# Substitutions in a nanobody designed against Yarrowia YALI0B11308p

Target, YALI0B11308p from Yarrowia: MAQTLTSIKDFLATCSRDDVESVTVKYSANDTKFKIRCPRMLYTLTVDDRTKADKIVQSLPSSIKIIKIGK

Starting nanobody (VHH), numbered sequentially along the chain: QVQLQESGGGLVQAGGSLRLSCAASGRTDNIIFMGWFRQAPGKEREFVAAVEVIFESTYNADSVKGRFTISRDNAKNTVSLQMNSLKPEDTAVYYCAAEVFDKSRSTFYTYWGQGTQVTVSS

Folding the sequences together gives this model.
Amino acid sequence: MAQTLTSIKDFLATCSRDDVESVTVKYSANDTKFKIRCPRMLYTLTVDDRTKADKIVQSLPSSIKIIKIGK
Amino acid sequence: QVQLQESGGGLVQAGGSLRLSCAASGRTDNIIFMGWFRQAPGKEREFVAAVEVIFESTYNADSVKGRFTISRDNAKNTVSLQMNSLKPEDTAVYYCAAEVFDKSRSTFYTYWGQGTQVTVSS
């Protein structure tokens, strides 16, 4: 199952779940996608500004496995 | 630890304007929201306006929509609340608030200023 997130608070709250397996940061030409993998759910936040995306990376929980693609 | 300092409160006649400012100091790089709440005597503290720091989205309570404008100076960690068309029911202590995300504990915290009085006379 997949769900789109649109707020930073919802994104960070979702990252704080006990069942988060990893967060993937996919850098593309036009956007950066943050994907939170849970056992049955994938949550996606799409950010179209690289500077804003970098700030979000800095805010990710310290304990989470982070996978970066296309940097 | 974030410290917040409000300024700009005072006495104004109905229909008038005031501009509140709030400066954040300390560990301000973790702030995800800055904004304003207010509390009138005998009432609960209520949301007025906020800005989300990363996306720069603004939010206003319905009761102040069209009259109050929140803005933020990114370089100075300052938010301002421009209050126009003030009414006696806007009388309250106005509190600056900042919400931070603590990435080491994976939790949200809210810090509050000491408040500034706004009084709107008839």

All structures and effects on binding described here were predicted by computation, and none was measured in a laboratory.

Trial 1. The starting nanobody received I54K, F101Y, K103Y and S106F. Its Ile54 had packed against target Ile8, Lys52 and Ile56, and its Phe101 against target Leu12 and Pro61. Lys103 had hydrogen-bonded to target Gln58 and Ser62, and Ser106 to target Ser16. The variant ranked far worse, and no reliable binding pose emerged. Placing a lysine beside hydrophobic residues and target Lys52 may have contributed.

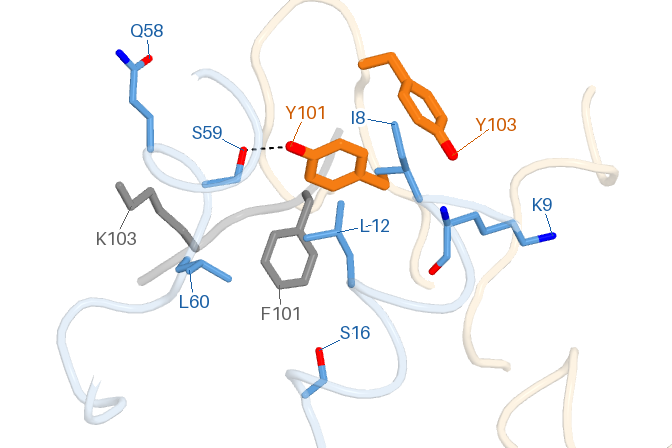
F101Y and K103Y near target Leu12, Gln58 and Leu60, with old side chains gray, new ones orange and target residues blue. Each close-up shows one of several predicted models, with close polar atoms joined by dashes; the text goes by what most predictions agree on, which may be fewer bonds.

Trial 2. F55L, F101W and K103R were applied to the starting design. Besides the two CDR3 positions, these changed Phe55 in CDR2, which had contacted target Ile8, Leu45, Val47 and Ile56. The ranking was essentially unchanged, and the start remained the running best. Leu55 kept only the Ile8 contact but added a backbone hydrogen bond to target Lys52, against which binder Ile54 stopped packing. Trp101 and Arg103 gained hydrogen bonds to the target backbone at Ser59 and Leu60, respectively. Added bonds and lost packing may have offset each other.

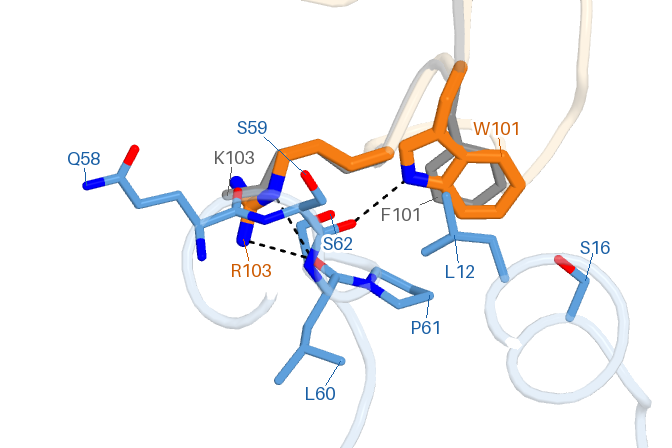
K103R and F101W with target Leu12 and Gln58 through Ser62.

Trial 3. I54L, F101L and F108D altered three hydrophobic contact residues, of which Phe108 had rested on target Lys9, Leu12 and Ala13. Far inferior by the score, this variant could not be placed with confidence. Aspartate probably suited that largely nonpolar helix face poorly, although its effect was not isolated.

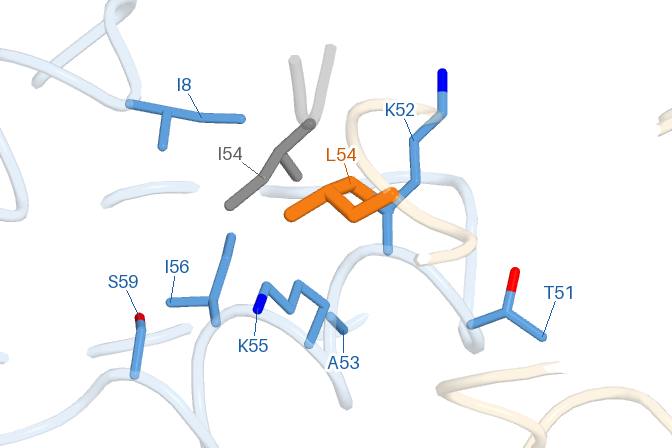
I54L among target Ile8, Lys52, Lys55 and Ile56.

Trial 4. F55L and K103R were combined with S104V and S106A. Binder Ser104 had only grazed target Ser62, while Ser106 had lain against target Ser16. This design ranked better and became the running best. Leu55 contacted target Ile8 and Val47 and hydrogen-bonded through its backbone to target Lys52, which also gained a salt bridge with binder Glu56. Arg103 bonded to the target backbone at Gln58, Leu60 and Ser62. Ala106 kept the backbone bond to target Ser16 and reached Pro61, whereas Val104 stayed peripheral. The added polar contacts plausibly helped, but no single substitution could be credited.

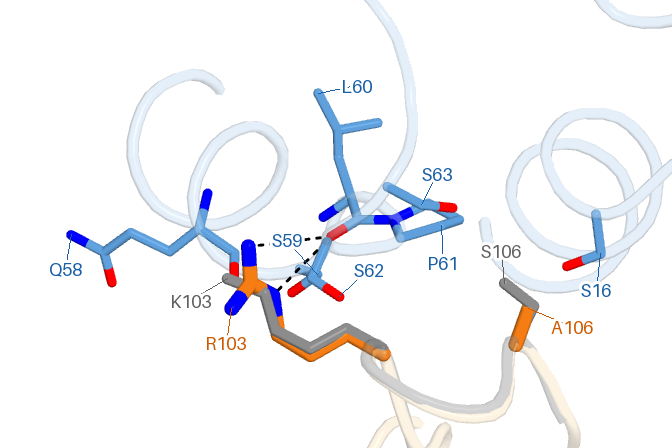
K103R and S106A beside target Ser16 and Gln58 through Ser63.

Trial 5. D29S, F33S, E99D and V104K were made in the new running best. Binder Phe33 and Glu99 had both packed against target Lys9, Glu99 also forming a salt bridge, while Asp29 and Val104 had little or no contact. The result was far inferior by the score and lacked a dependable pose. Shortening both partners of Lys9 may have left it poorly supported.

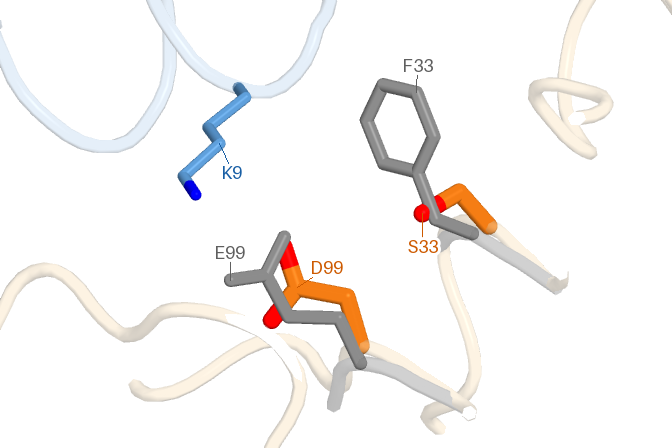
E99D and F33S near target Lys9, superimposed on the earlier pose.

Trial 6. E99I, V100T and F101W changed consecutive CDR3 residues. Glu99 had paired with target Lys9, Val100 had made no stable contact, and Phe101 had touched target Leu12 and Pro61. The variant was superior by the score, and all three substitutions were carried forward. Ile99 packed against Lys9 without the salt bridge, Thr100 stayed off the interface, and Arg103 lost its packing against target Ser59. Trp101 retained the aromatic contacts and hydrogen-bonded to the Ser59 backbone. Its indole NH, a donor that phenylalanine lacks, may have helped, although the trial 2 combination had included it without a net gain.

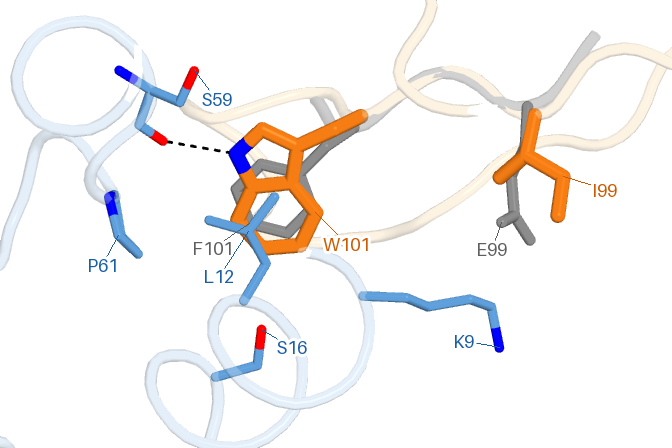
F101W and E99I with target Lys9, Leu12, Ser59 and Pro61.

Trial 7. F33Y, I54L, L55P and F108Y replaced two phenylalanines touching target Lys9 and two aliphatic residues touching target Ile8. Against the trial 6 design, the variant ranked far worse, and its placement was uncertain. Proline, which restricts the backbone and has no amide hydrogen, may have disturbed CDR2 near target Lys52.

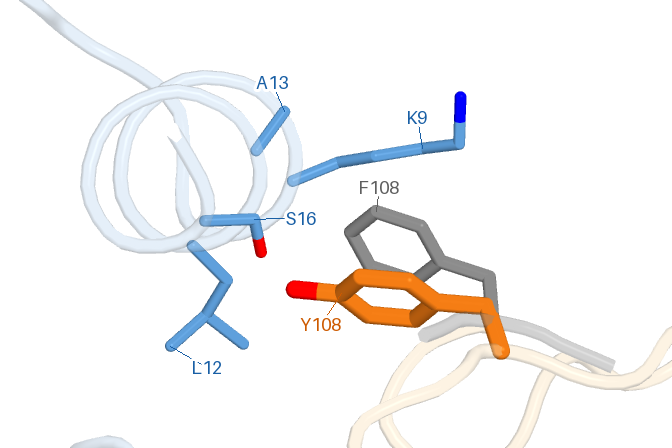
F108Y near target Lys9, Leu12 and Ala13, overlaid on the earlier pose.

Trial 8. I54Y and F108M changed the binder residues lying against target Ile8, Lys52 and Ile56 and against target Lys9, Leu12 and Ala13, respectively. The pair proved far inferior by the score, with no convincing complex. A bulky ring at 54 and a flexible chain at 108 may have matched these helical surfaces less closely.

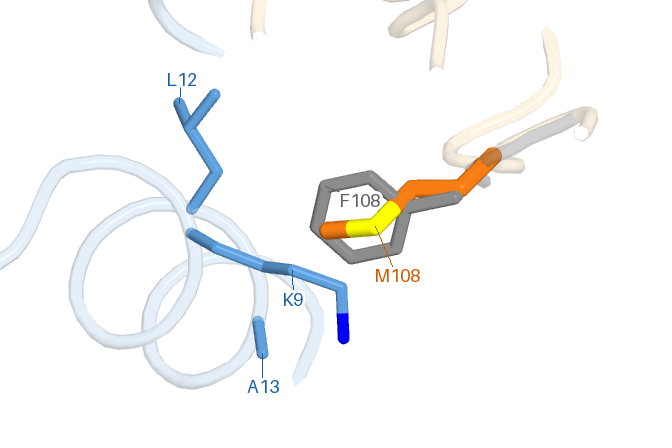
F108M beside target Lys9, Leu12 and Ala13, mapped onto the earlier pose.

Trial 9. I54Y was next paired with A106Q, at a position whose backbone had hydrogen-bonded to target Ser16. This variant ranked far worse. Tyr54 touched target Ile8 and bonded to Ser59 but lost target Lys52 and Ile56, and binder Leu55 lost its bond to Lys52. Gln106 packed against target Ser16 and Pro61 without the backbone bond. The larger side chains apparently gained contacts at the expense of more useful ones.

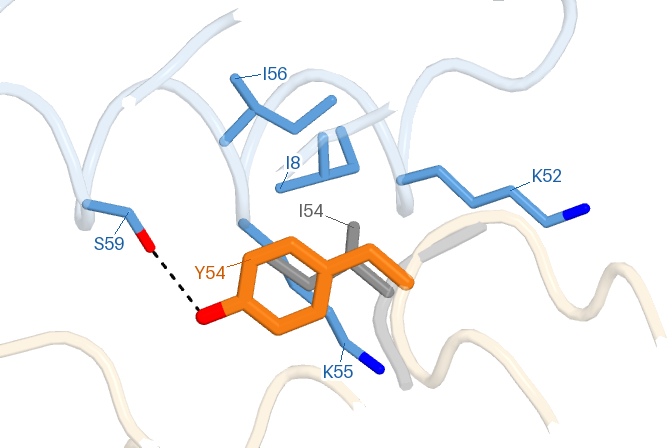
I54Y among target Ile8, Lys52, Ile56 and Ser59.

Trial 10. E52N, I54A, L55W and V104Q mainly affected CDR2. Binder Glu52 had contacted target Ser7 and Ile8 and hydrogen-bonded to the Ile8 backbone, alongside the packing of Ile54 and Leu55. By the score the design was far inferior, and no trustworthy pose was obtained. Reshaping three partners of Ile8 at once probably spoiled the fit.

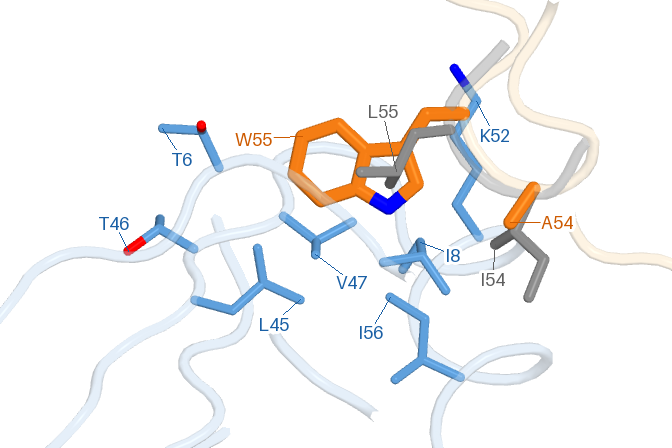
L55W and I54A near target Ile8, Val47 and Ile56, superimposed on the earlier pose.

Trial 11. The substitutions were L55F, W101Y, R103K and V104P. Binder Leu55 had touched target Ile8 and Val47, while Trp101 and Arg103, next to the peripheral Val104, had bonded to the target backbone from Gln58 to Ser62. The design ranked far worse and had no well-defined pose. Altered hydrogen-bond donors or a proline constraint on CDR3 could have been responsible.

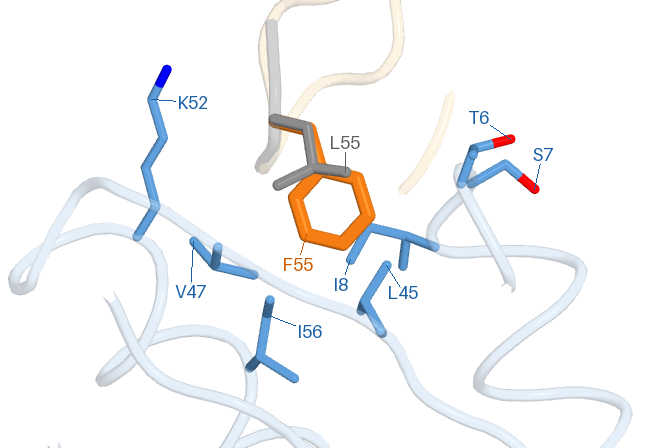
L55F with target Ile8, Leu45 and Val47, overlaid on the earlier pose.

Trial 12. I54L and L55I exchanged isomers at the binder positions covering target Ile8, Val47, Lys52 and Ile56. The exchange was inferior by the score. Leu54 retained only Ile8, and Ile55 kept the backbone bond to Lys52 but lost its packing. Since size and hydrophobicity hardly changed, side-chain branching appeared to matter here.

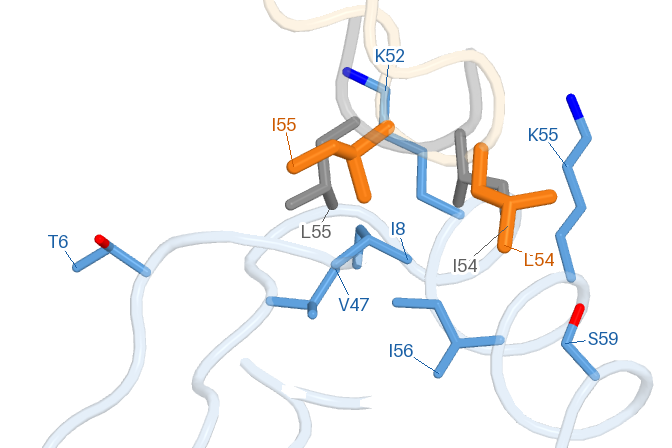
L55I and I54L against target Ile8, Val47, Lys52 and Ile56.

Trial 13. F33Y and E52N modified the binder ring beside target Lys9 and the glutamate bonded to the target Ile8 backbone. Together they ranked far worse. Tyr33 still touched Lys9, but Asn52 made only marginal contact with Ile8. Binder Ile54 also lost Ile8, Ile99 lost Lys9, and Glu56 lost its salt bridge. The shorter asparagine may have released an anchor that positioned neighboring residues, though a role for Tyr33 was not excluded.

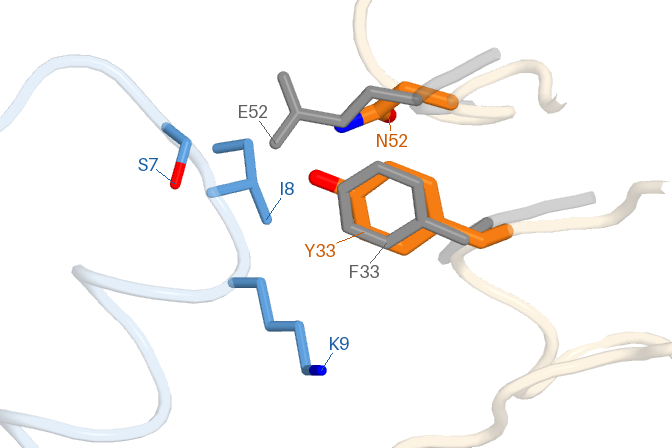
F33Y and E52N beside target Ser7, Ile8 and Lys9.

Trial 14. L55F, W101F, R103K and V104S restored starting residues at positions facing target Ile8 and Val47 and the stretch from Gln58 to Ser62. The reversion was far inferior by the score and yielded no reliable pose. This suggested that Leu55, Trp101 and Arg103 mattered as a group in the running best, perhaps through their added hydrogen bonds.

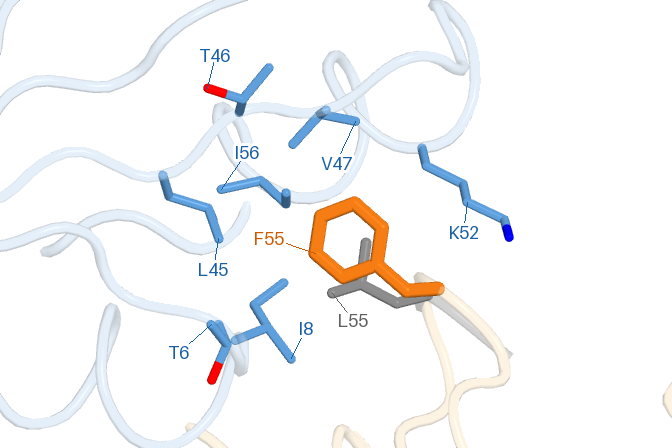
L55F near target Ile8, Leu45, Val47 and Ile56.

Trial 15. L55Y and F108D replaced the binder's leucine at target Ile8 and Val47 and its phenylalanine at target Lys9, Leu12 and Ala13. The variant ranked far worse, with its binding mode unresolved. As in trial 3, a charge in place of the ring at 108 was a plausible cause, but tyrosine could also have crowded position 55.

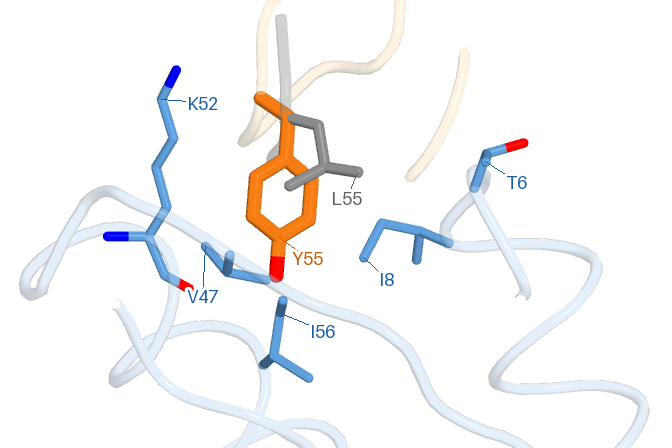
L55Y beside target Ile8, Val47 and Lys52, mapped onto the earlier pose.

Trial 16. E52W and L55E changed two CDR2 residues that had both touched target Ile8. The outcome was far inferior by the score, and no pose could be assigned confidently. Tryptophan could not accept a hydrogen bond as glutamate does, and a carboxylate near target Ile8 and Val47 was probably costly to bury.

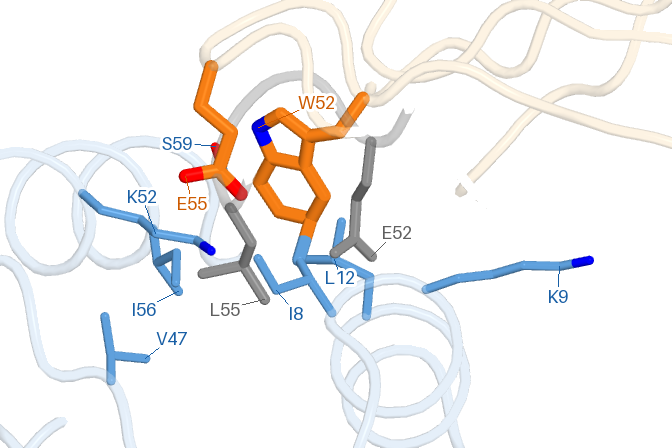
E52W and L55E with target Ile8, Val47 and Lys52.

Trial 17. E52P, R103Q and F108Y altered the binder's hydrogen-bonding side chains at target Ile8, Gln58 and Leu60, and its ring at target Leu12 and Ala13. This combination ranked far worse and gave no credible complex. Weakening polar anchors in both CDR2 and CDR3 was a likely explanation.

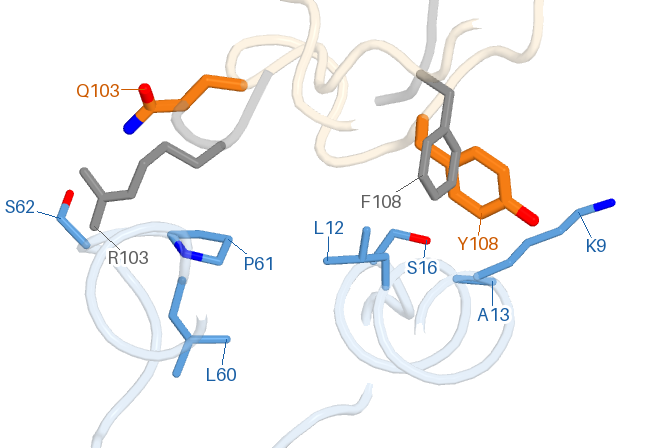
F108Y and R103Q near target Leu12, Ala13, Leu60 and Ser62.

Trial 18. I32V, I54Y and A106N were introduced together. Binder Ile32 had touched target Leu12, Ile54 had lain against target Ile8, Lys52 and Ile56, and Ala106 had bonded to target Ser16. The design was far inferior by the score, with no settled pose. It may have suffered, as proposed for trial 9, from enlargement at 54 and 106.

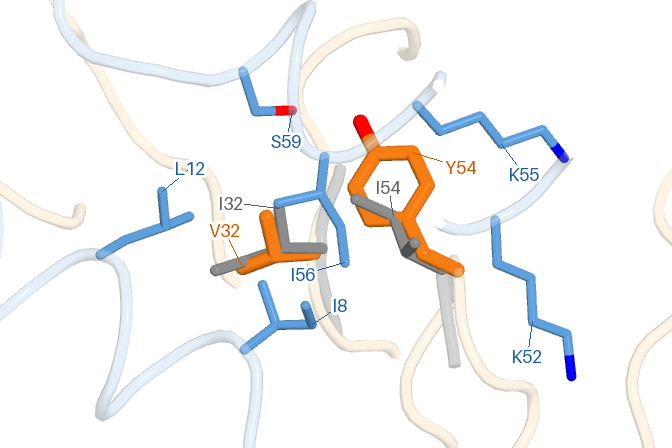
I54Y and I32V with target Ile8, Leu12 and Ile56, superimposed on the earlier pose.

Trial 19. F33E and Y109S removed two aromatic side chains from the trial 6 design. Phe33 had packed against target Lys9, whereas Tyr109 had no persistent target contact. The variant ranked better and became the running best. Glu33 only brushed Lys9, and Ser109 made no stable contact, so the contacts did not explain the gain. Longer-range attraction between the glutamate and the lysine was one possibility.

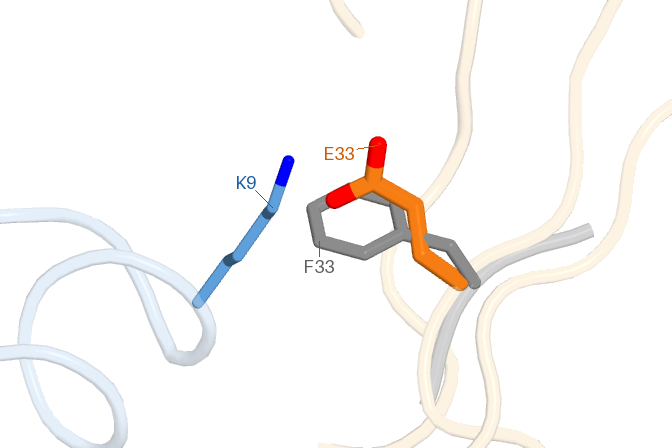
F33E beside target Lys9.

The trial 19 design was the best overall and ranked far better than the start. It carried F33E, F55L, E99I, V100T, F101W, K103R, S104V, S106A and Y109S, and its interface was predicted with confidence.

Final sequence: QVQLQESGGGLVQAGGSLRLSCAASGRTDNIIEMGWFRQAPGKEREFVAAVEVILESTYNADSVKGRFTISRDNAKNTVSLQMNSLKPEDTAVYYCAAITWDRVRATFSTYWGQGTQVTVSS

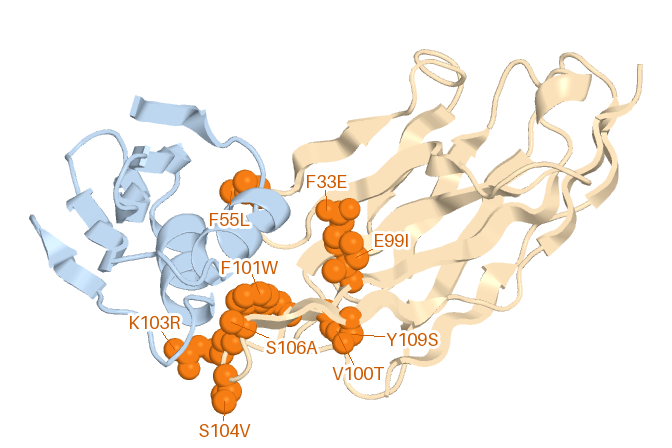
The final complex, with the target pale blue, the binder pale orange and side chains that differ from the start as orange spheres.

For this target, the predictions favored closely fitted hydrophobic side chains flanked by hydrogen bonds involving the backbone. In CDR2, they favored glutamate at 52 to reach the target Ile8 backbone, isoleucine at 54 against target Lys52, Lys55 and Ile56, and leucine at 55 against target Ile8 and Val47. Binder Glu56 supplied a salt bridge to target Lys52. Binder Ile32, Ile99, Trp101 and Phe108 covered the target helix face formed by Lys9, Leu12 and Ala13. Donor side chains at 101 and 103, tryptophan and arginine, engaged the target backbone from Gln58 to Leu60, and a small residue at 106 sat against target Ser16.

The predictions disfavored designs that replaced binder Glu52, Ile54 or Phe108, even conservatively, enlarged position 106, or exchanged Leu55 once it was in place. Neither an aromatic ring at 33 nor a salt bridge from 99 was required for predicted binding. Because every trial combined substitutions, these preferences were inferred from groups of changes rather than established for single residues.